Side-chain swaps in a nanobody against MobL

The target was mobilization protein MobL from Alphaproteobacteria: MASYHLSAKAVSRSTGRSAVGAAAYRSGERLTNERDGVTHDYTRKGGVLSSFIVAPAGAEAWASDRSGLWNRAEAAEARKDAKVAREYELALPAELSAPEREALARQFAEAVVERFGVVADVALHAPHREGDQRNWHAHILTTTRAANENGLGAKTRVLDSPKTSGVEIEALRELWAKQVNAALERARETVRVDHRSFARRDAERGFDPRDRIRPPGCSPWPCRHGDRAAGSS

The starting nanobody, numbered sequentially rather than by an antibody scheme, was: QVQLQESGGGLVQAGGSLRLSCAASGILLRNAVVAWYRQTPGKQRERIAIIRLGGAISYVDSVKGRFTISRDDAKNTMYLQMNSLIPEDTAVYYCNLRDIDAVPPEDFWGRGTQVTVSS

Folding the sequences together gives this model.
Amino acid sequence: MASYHLSAKAVSRSTGRSAVGAAAYRSGERLTNERDGVTHDYTRKGGVLSSFIVAPAGAEAWASDRSGLWNRAEAAEARKDAKVAREYELALPAELSAPEREALARQFAEAVVERFGVVADVALHAPHREGDQRNWHAHILTTTRAANENGLGAKTRVLDSPKTSGVEIEALRELWAKQVNAALERARETVRVDHRSFARRDAERGFDPRDRIRPPGCSPWPCRHGDRAAGSS
Amino acid sequence: QVQLQESGGGLVQAGGSLRLSCAASGILLRNAVVAWYRQTPGKQRERIAIIRLGGAISYVDSVKGRFTISRDDAKNTMYLQMNSLIPEDTAVYYCNLRDIDAVPPEDFWGRGTQVTVSS
């Protein structure tokens, strides 16, 4: 069984993070946060394979500049504890080729952009050299505001409300599993993923969790990214 | 099965107004990306207004400020209010619903309603 993982969380000033800093780290770039004058320089970071921006129609011209995009995201928020971005972390199947993993990450980012009208900044990361060599992953950093030709607009409130955010995150988890499985099928792979937790899948199948055979390259416990994503919203 | 039914088209004098409706069945509008398109003869269908799942609304420049897209979730119906109409707005107008949770995304279309703006 291929690894499943999707986690979603906010990037918040309350935890000392900035959208500019988060974007610099994930893309391996040097970006300066104009709000506080801090330069974040990750140009020597290894393992960043590629990065690209997906924007809603009409916003491409201004949103394609990563520094400009994330400085606008910071400037749009007045509060000291503002949520300045949302982050998704996705496990990419090791069974896919590098182009196929990139296309898959782009497909998910396009769905998020189409769904909410946000801008998505995608970065593809290689496994850590000393770690699990099957741990290909993508980071998708999104604006918290919808975008148009003039810049950032209204907050995407459906993702901030306790009443609605859990439903939306579960919908995204289910979509990711569908997209991963479609990509594996196109690549003629027989392995599949399931967005449900290992415990929930085992209950539905009647398995004892202790009898589970782990996918190659997972840690000795349930793939922690998948379990974390199920609870993080 | 998903069905979309447009209504409210017709002939109107330049400067006038129309309100188009699109009633949906078989899917909730709140669960989809919804849009209005229009098509003039010999040209490709153009998306002119969209409501995304998070409520974000966008318009093409040619209709911005004159047209307003909205939806009524209780009636499962979306609308296009068209004000200050000009002859260039003459087209067949289509409602569109996109299920972006399908893989690949799945589009549903109404049959269209004619809008004709006379000089």

Every structure and every change in binding described here was computed, not measured.

The first variant carried Ile50→Thr in the binder's CDR2. The starting nanobody had no reliable placement on MobL, so the contacts of Ile50 were unknown. As a result of the swap, predicted affinity increased greatly, and this variant became the incumbent, the design on which further swaps were made. Thr50 made no consistent contact with the target, so contacts did not explain the gain. A smaller, more polar side chain may have been easier to accommodate near the target's Glu114.

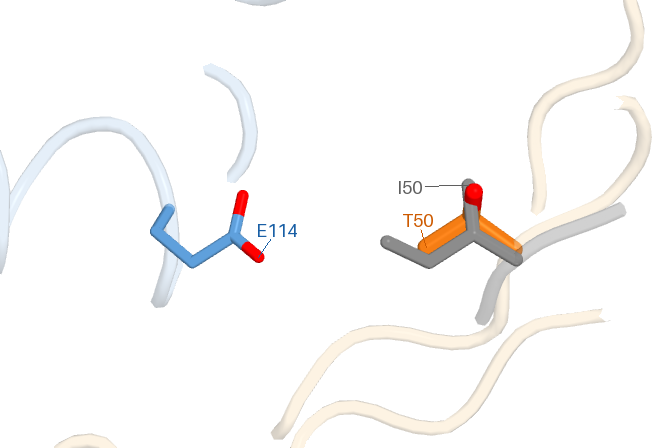
Ile50→Thr is shown near target Glu114, with the old side chain in gray, the new one in orange and the target in blue. Each close-up shows one of several predicted models, with close polar atoms joined by dashes; the text counts only contacts that most of the models share.

Next came Arg52→Thr + Tyr59→Phe + Val103→Ile. Arg52 had formed a salt bridge with target Glu114, hydrogen-bonded to its backbone and rested against Arg115, Phe116 and Gly117. Tyr59 had grazed target Glu149, while Val103 lay against target Lys178 and Gln179. In predicted binding, this variant fell far short of the incumbent. It could not be placed reliably, plausibly because threonine lacked arginine's reach and charge, though the other swaps may have contributed.

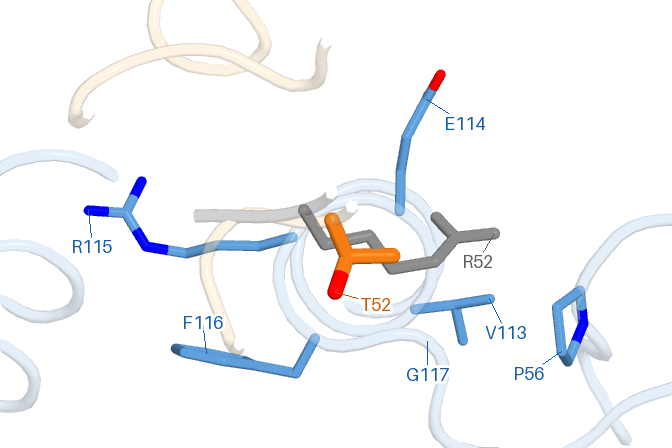
Arg52→Thr is shown with target Pro56 and Val113 through Gly117.

Another variant combined Arg52→Tyr + Asp101→Asn + Val103→His. Besides the contacts of Arg52 and Val103 just described, this involved those of Asp101, a salt bridge to target Arg115 and a backbone hydrogen bond to target Lys178. The predicted outcome for binding was a steep decline. No dependable structure emerged, and with CDR2 and CDR3 altered together, no single swap could be blamed.

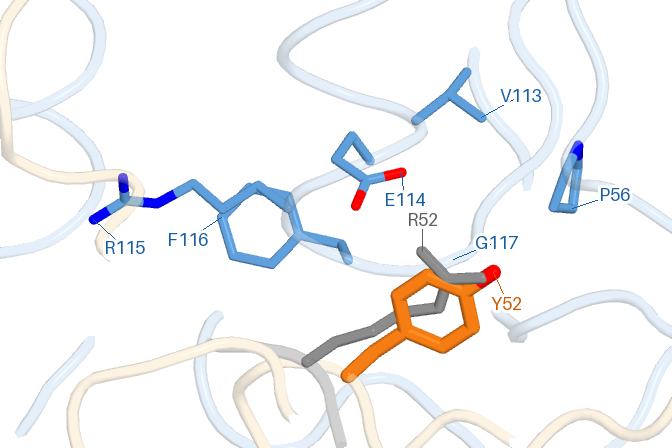
Arg52→Tyr is shown beside target Glu114, Arg115, Phe116 and Gly117.

Asn31→Arg + Asp101→Asn changed a CDR1 residue with no lasting target contact, along with the aspartate that paired with target Arg115. Binding-wise, the variant was predicted to be improved, and both swaps entered the incumbent. Asn101 replaced the salt bridge with a hydrogen bond and kept its backbone bond to target Lys178, while Arg31 found no steady partner. The nanobody shifted, bringing its Leu53 onto target Phe116 and taking its Ile100 off target Glu114. This new seating may have helped, but neither swap was tested alone.

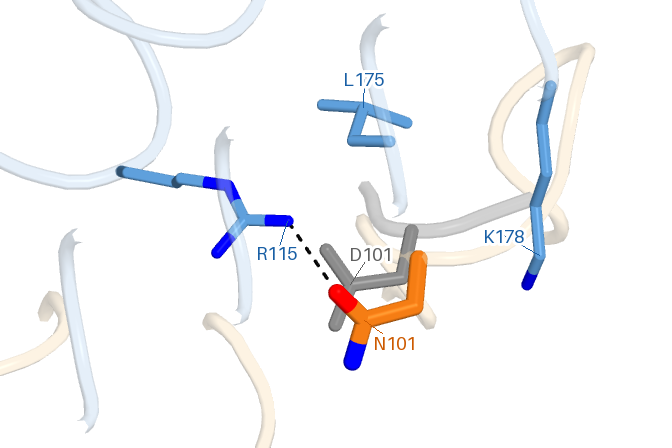
Asp101→Asn is shown with target Arg115, Leu175 and Lys178.

Leu53→Ala + Gly54→Ala altered neighbors in CDR2. Leu53 had leaned on target Arg115 and Phe116 and shared a backbone-to-backbone hydrogen bond with Arg115, while Gly54 just brushed target Val158. As a result of the pair, predicted affinity decreased. Ala54 reached target Phe116, but Ala53 lost the backbone bond and only skimmed Arg115. Elsewhere, binder Lys64 lost its salt bridge to target Glu149. New contacts from binder Asp61 and Ile100 apparently did not compensate.

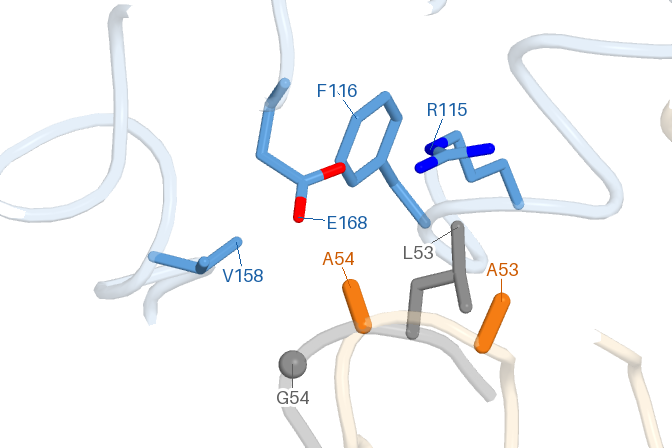
Leu53→Ala + Gly54→Ala is shown with target Arg115, Phe116, Val158 and Glu168.

Leu53→Ala was then tried alone, trimming the side chain that lay on target Arg115 and Phe116. Its predicted binding roughly paralleled that of the incumbent, which stayed in place. Ala53 kept both contacts and the backbone bond, suggesting that leucine's bulk was dispensable. The salt bridge from binder Lys64 vanished again at no evident cost. The preceding decline therefore probably arose from Ala54, at least when paired with Ala53.

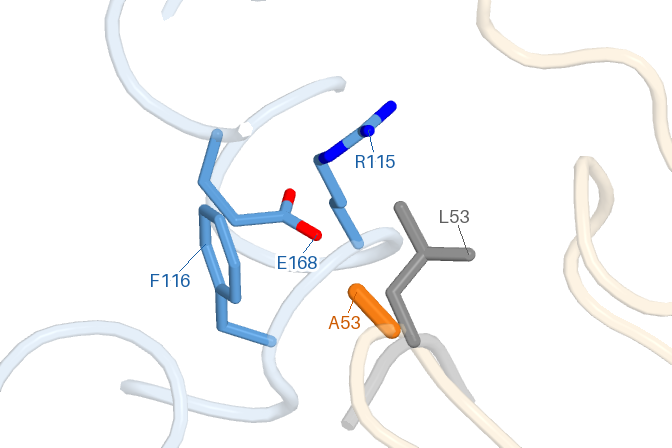
Leu53→Ala is shown with target Arg115, Phe116 and Glu168.

Ile100→Glu replaced a hydrophobic CDR3 residue that sat against target Arg115. The computed outcome was a large decline in binding, with no trustworthy placement. Although glutamate can pair with arginine, the target's Glu114 was also nearby. Charge repulsion, or the cost of partly burying a carboxylate, may have outweighed any attraction.

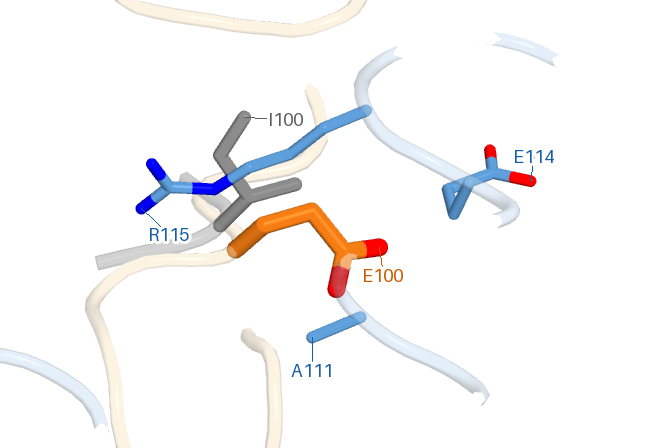
Ile100→Glu is shown with target Ala111, Glu114 and Arg115.

In Val33→Arg + Leu53→Asp, the outgoing valine had touched target Glu114, and the leucine target Arg115 and Phe116. In terms of predicted binding, the variant was severely impaired. Its position on MobL was too uncertain to assign contacts. Both swaps put charges where nonpolar side chains had met the target, and the long arginine may also have crowded the site.

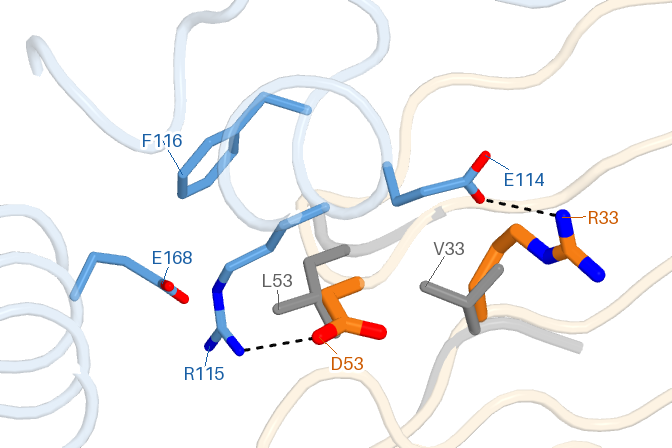
Val33→Arg + Leu53→Asp is shown with target Glu114, Arg115, Phe116 and Glu168.

Arg52→Gln + Leu53→Gly + Ile100→Ser changed residues that together had covered the target from Glu114 to Gly117. With these swaps, predicted affinity decreased sharply, and no convincing complex formed. The loss of a positive charge, a more flexible backbone and a smaller nonpolar surface could each have loosened the hold on that stretch.

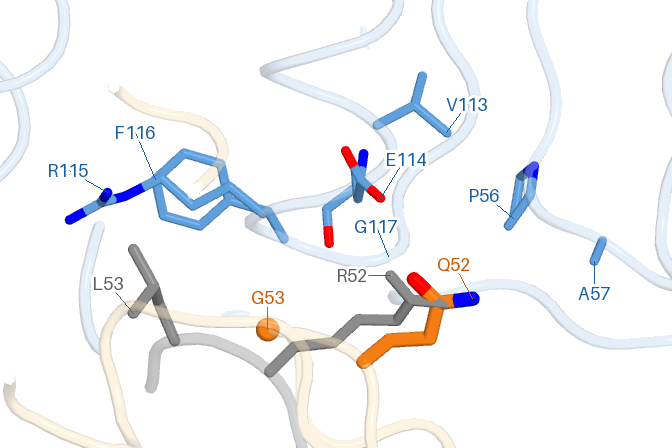
Arg52→Gln + Leu53→Gly is shown with target Pro56, Ala57 and Val113 through Gly117.

Arg52→Tyr + Asn101→Asp replaced the arginine paired with target Glu114 and the asparagine bonded to target Arg115 and Lys178. The variant's modelled binding underperformed the incumbent's. Tyr52 still lay along target Arg115, Phe116 and Gly117 but made no bonds to Glu114. Asp101 regained the salt bridge to Arg115 but lacked the backbone bond to Lys178. Packing and a restored charge pair seemed a poor trade for the lost polar contacts.

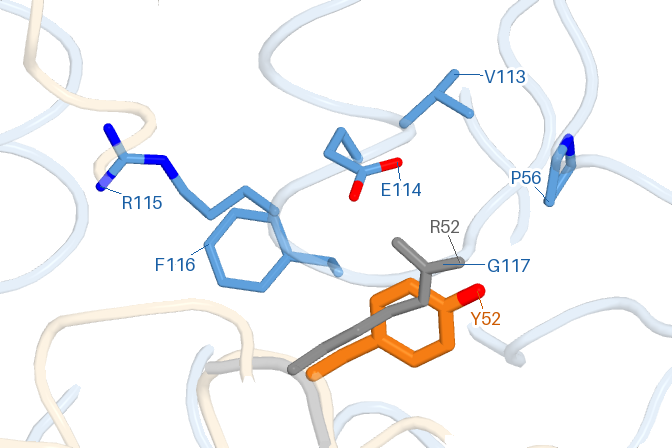
Arg52→Tyr is shown against target Pro56 and Val113 through Gly117.

Leu53→Gln + Asn101→Gln + Val103→Thr followed. Between them, the old residues had contacted target Arg115, Phe116, Lys178 and Gln179. The predicted result was a large drop in binding. Yet those contacts survived, while Gln101 added a hydrogen bond to the backbone of target Ala171 and Thr103 added one to target Gln107. The contacts did not explain the drop, although polar groups must shed water to bind and new hydrogen bonds do not always repay that cost.

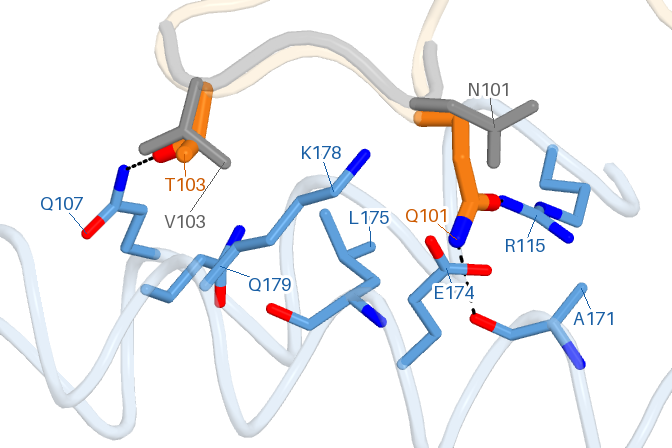
Asn101→Gln + Val103→Thr is shown with target Gln107, Arg115, Ala171, Lys178 and Gln179.

In Leu29→Ile + Thr50→Ile + Asn101→Asp, only the outgoing asparagine had steady partners, target Arg115 and Lys178. Binding-wise, the variant was predicted to be much impaired. Ile29 made no lasting contact, Ile50 grazed target Glu114, and Asp101 again paired with Arg115 without bonding to Lys178. Two of these swaps undid changes from earlier gains, which supported keeping Thr50 and Asn101 without separating their contributions.

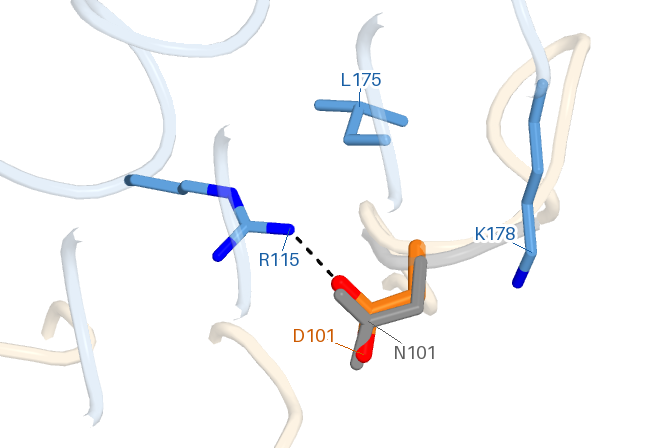
Asn101→Asp is shown with target Arg115, Leu175 and Lys178.

Arg52→His + Gly54→Ala + Ile100→Val replaced the arginine bonded to target Glu114, the glycine near target Val158 and the isoleucine on target Arg115. As a result, predicted affinity increased greatly, and all three swaps joined the incumbent. His52 gave up the salt bridge but hydrogen-bonded to the backbones of target Val113 and Glu114, nestling against Glu114, Phe116 and Gly117. Ala54 touched target Phe116 and bonded backbone to backbone with Arg115, while binder Leu53 gained a similar bond with target Glu114. Val100 also met Glu114, and binder Ser58 reached target Ala57 and Asn148.

The compact histidine may have let CDR2 settle closer along the target's main chain, although the credit belonged to the combination. Ala54 had earlier appeared in a losing variant, so its effect probably depended on its neighbors.

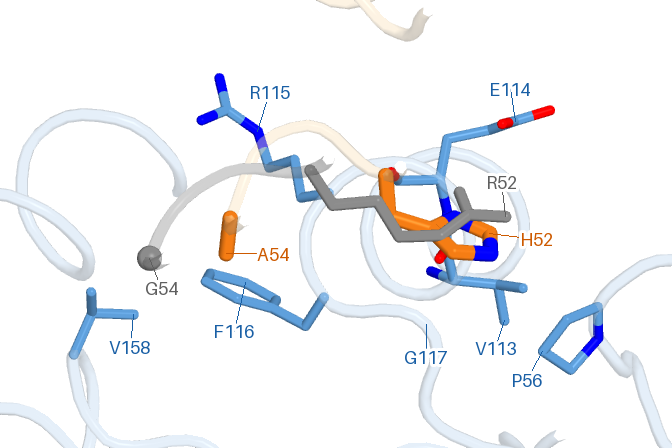
Arg52→His + Gly54→Ala is shown with target Val113 through Gly117 and Val158.

Ala54→Tyr + Ala56→Thr + Ile57→Thr lay wholly within CDR2. Ala54 had engaged target Arg115 and Phe116, Ala56 had lightly touched target Phe116 and Ala146, and Ile57 had brushed target Asn148. The variant underperformed the incumbent in predicted binding. Tyr54 reached target Val158 and hydrogen-bonded to Glu168, Thr56 bonded to the backbone of target Phe116, and Thr57 stayed peripheral. However, binder positions 52, 53 and 54 lost their bonds to the backbones of target Val113, Glu114 and Arg115, respectively. The added bulk may have levered the loop out of alignment.

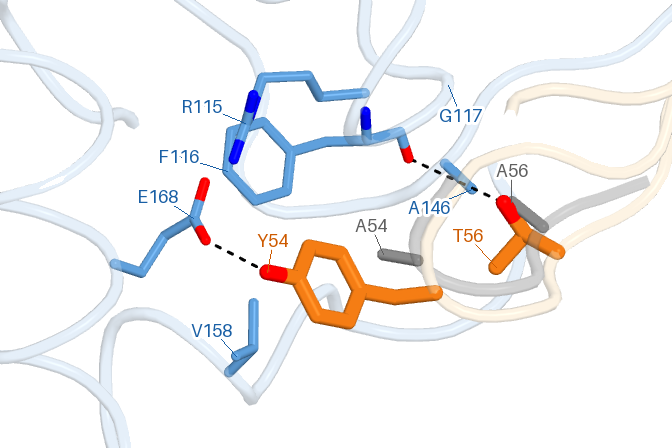
Ala54→Tyr + Ala56→Thr is shown with target Arg115, Phe116, Ala146, Val158 and Glu168.

Leu53→Trp enlarged a residue that rested on target Arg115 and shared backbone bonds with Glu114 and Arg115. The predicted outcome for binding was a steep decline. Trp53 kept those contacts and reached target Glu168, while binder Ser58 lost its hydrogen bond to target Ala57. The large ring may have strained the loop's fit, but the contact changes hardly accounted for so large a loss.

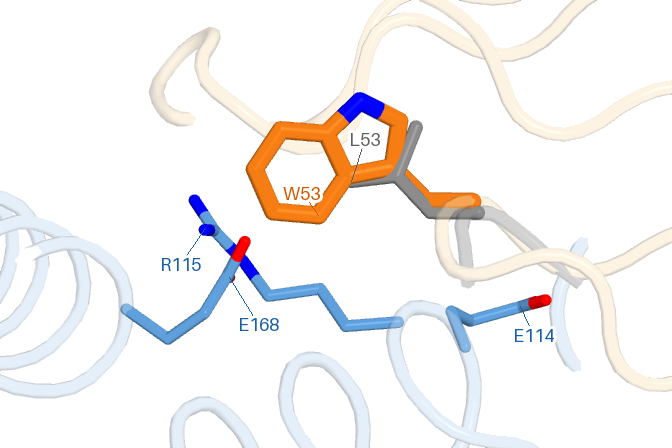
Leu53→Trp is shown with target Glu114, Arg115 and Glu168.

The best design overall carried Asn31→Arg + Ile50→Thr + Arg52→His + Gly54→Ala + Ile100→Val + Asp101→Asn. It had a confidently modelled interface and was predicted to bind far better than the starting nanobody.

Its sequence was: QVQLQESGGGLVQAGGSLRLSCAASGILLRRAVVAWYRQTPGKQRERIATIHLAGAISYVDSVKGRFTISRDDAKNTMYLQMNSLIPEDTAVYYCNLRDVNAVPPEDFWGRGTQVTVSS

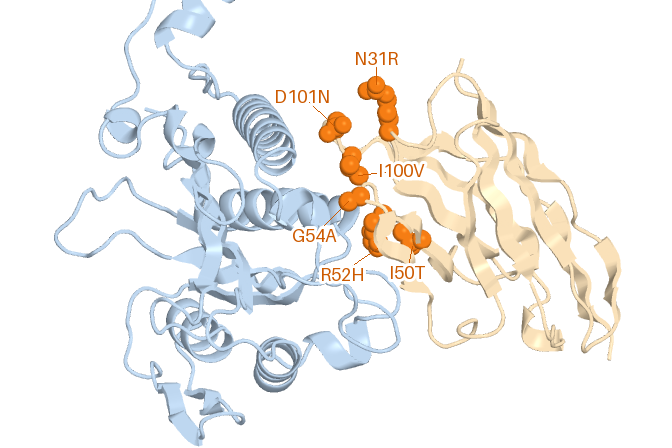
The whole final complex is shown with MobL in pale blue, the nanobody in pale orange and the side chains that differ from the start as orange spheres.

The predictions favored a binder whose CDR2 hydrogen-bonded to the target's backbone from Val113 to Arg115. The best combination had histidine at binder position 52, leucine at 53 and alanine at 54, with threonine nearby at 50. Target Glu114 was central, flanked by the binder's small hydrophobic Val33 and Val100 and salt-bridged to its Arg47 and Arg98, two arginines that were never varied. In CDR3, the favored design offered neutral Asn101 to target Arg115 and nonpolar Val103 to target Lys178 and Gln179. Binder Ser58, Tyr59, Val60 and Lys64 extended the interface over target Ala57, Asn148 and Glu149.

The predictions disfavored isoleucine at binder position 50, tryptophan at 53 and glutamate at 100. Less certainly, because the swaps came in groups, they disfavored charges at 33 and 53, tyrosine at 54, replacements for Val103, and threonine, glutamine or tyrosine at 52. Overall, they favored compact side chains that preserved the backbone pairing over larger or more polar ones that simply added contacts.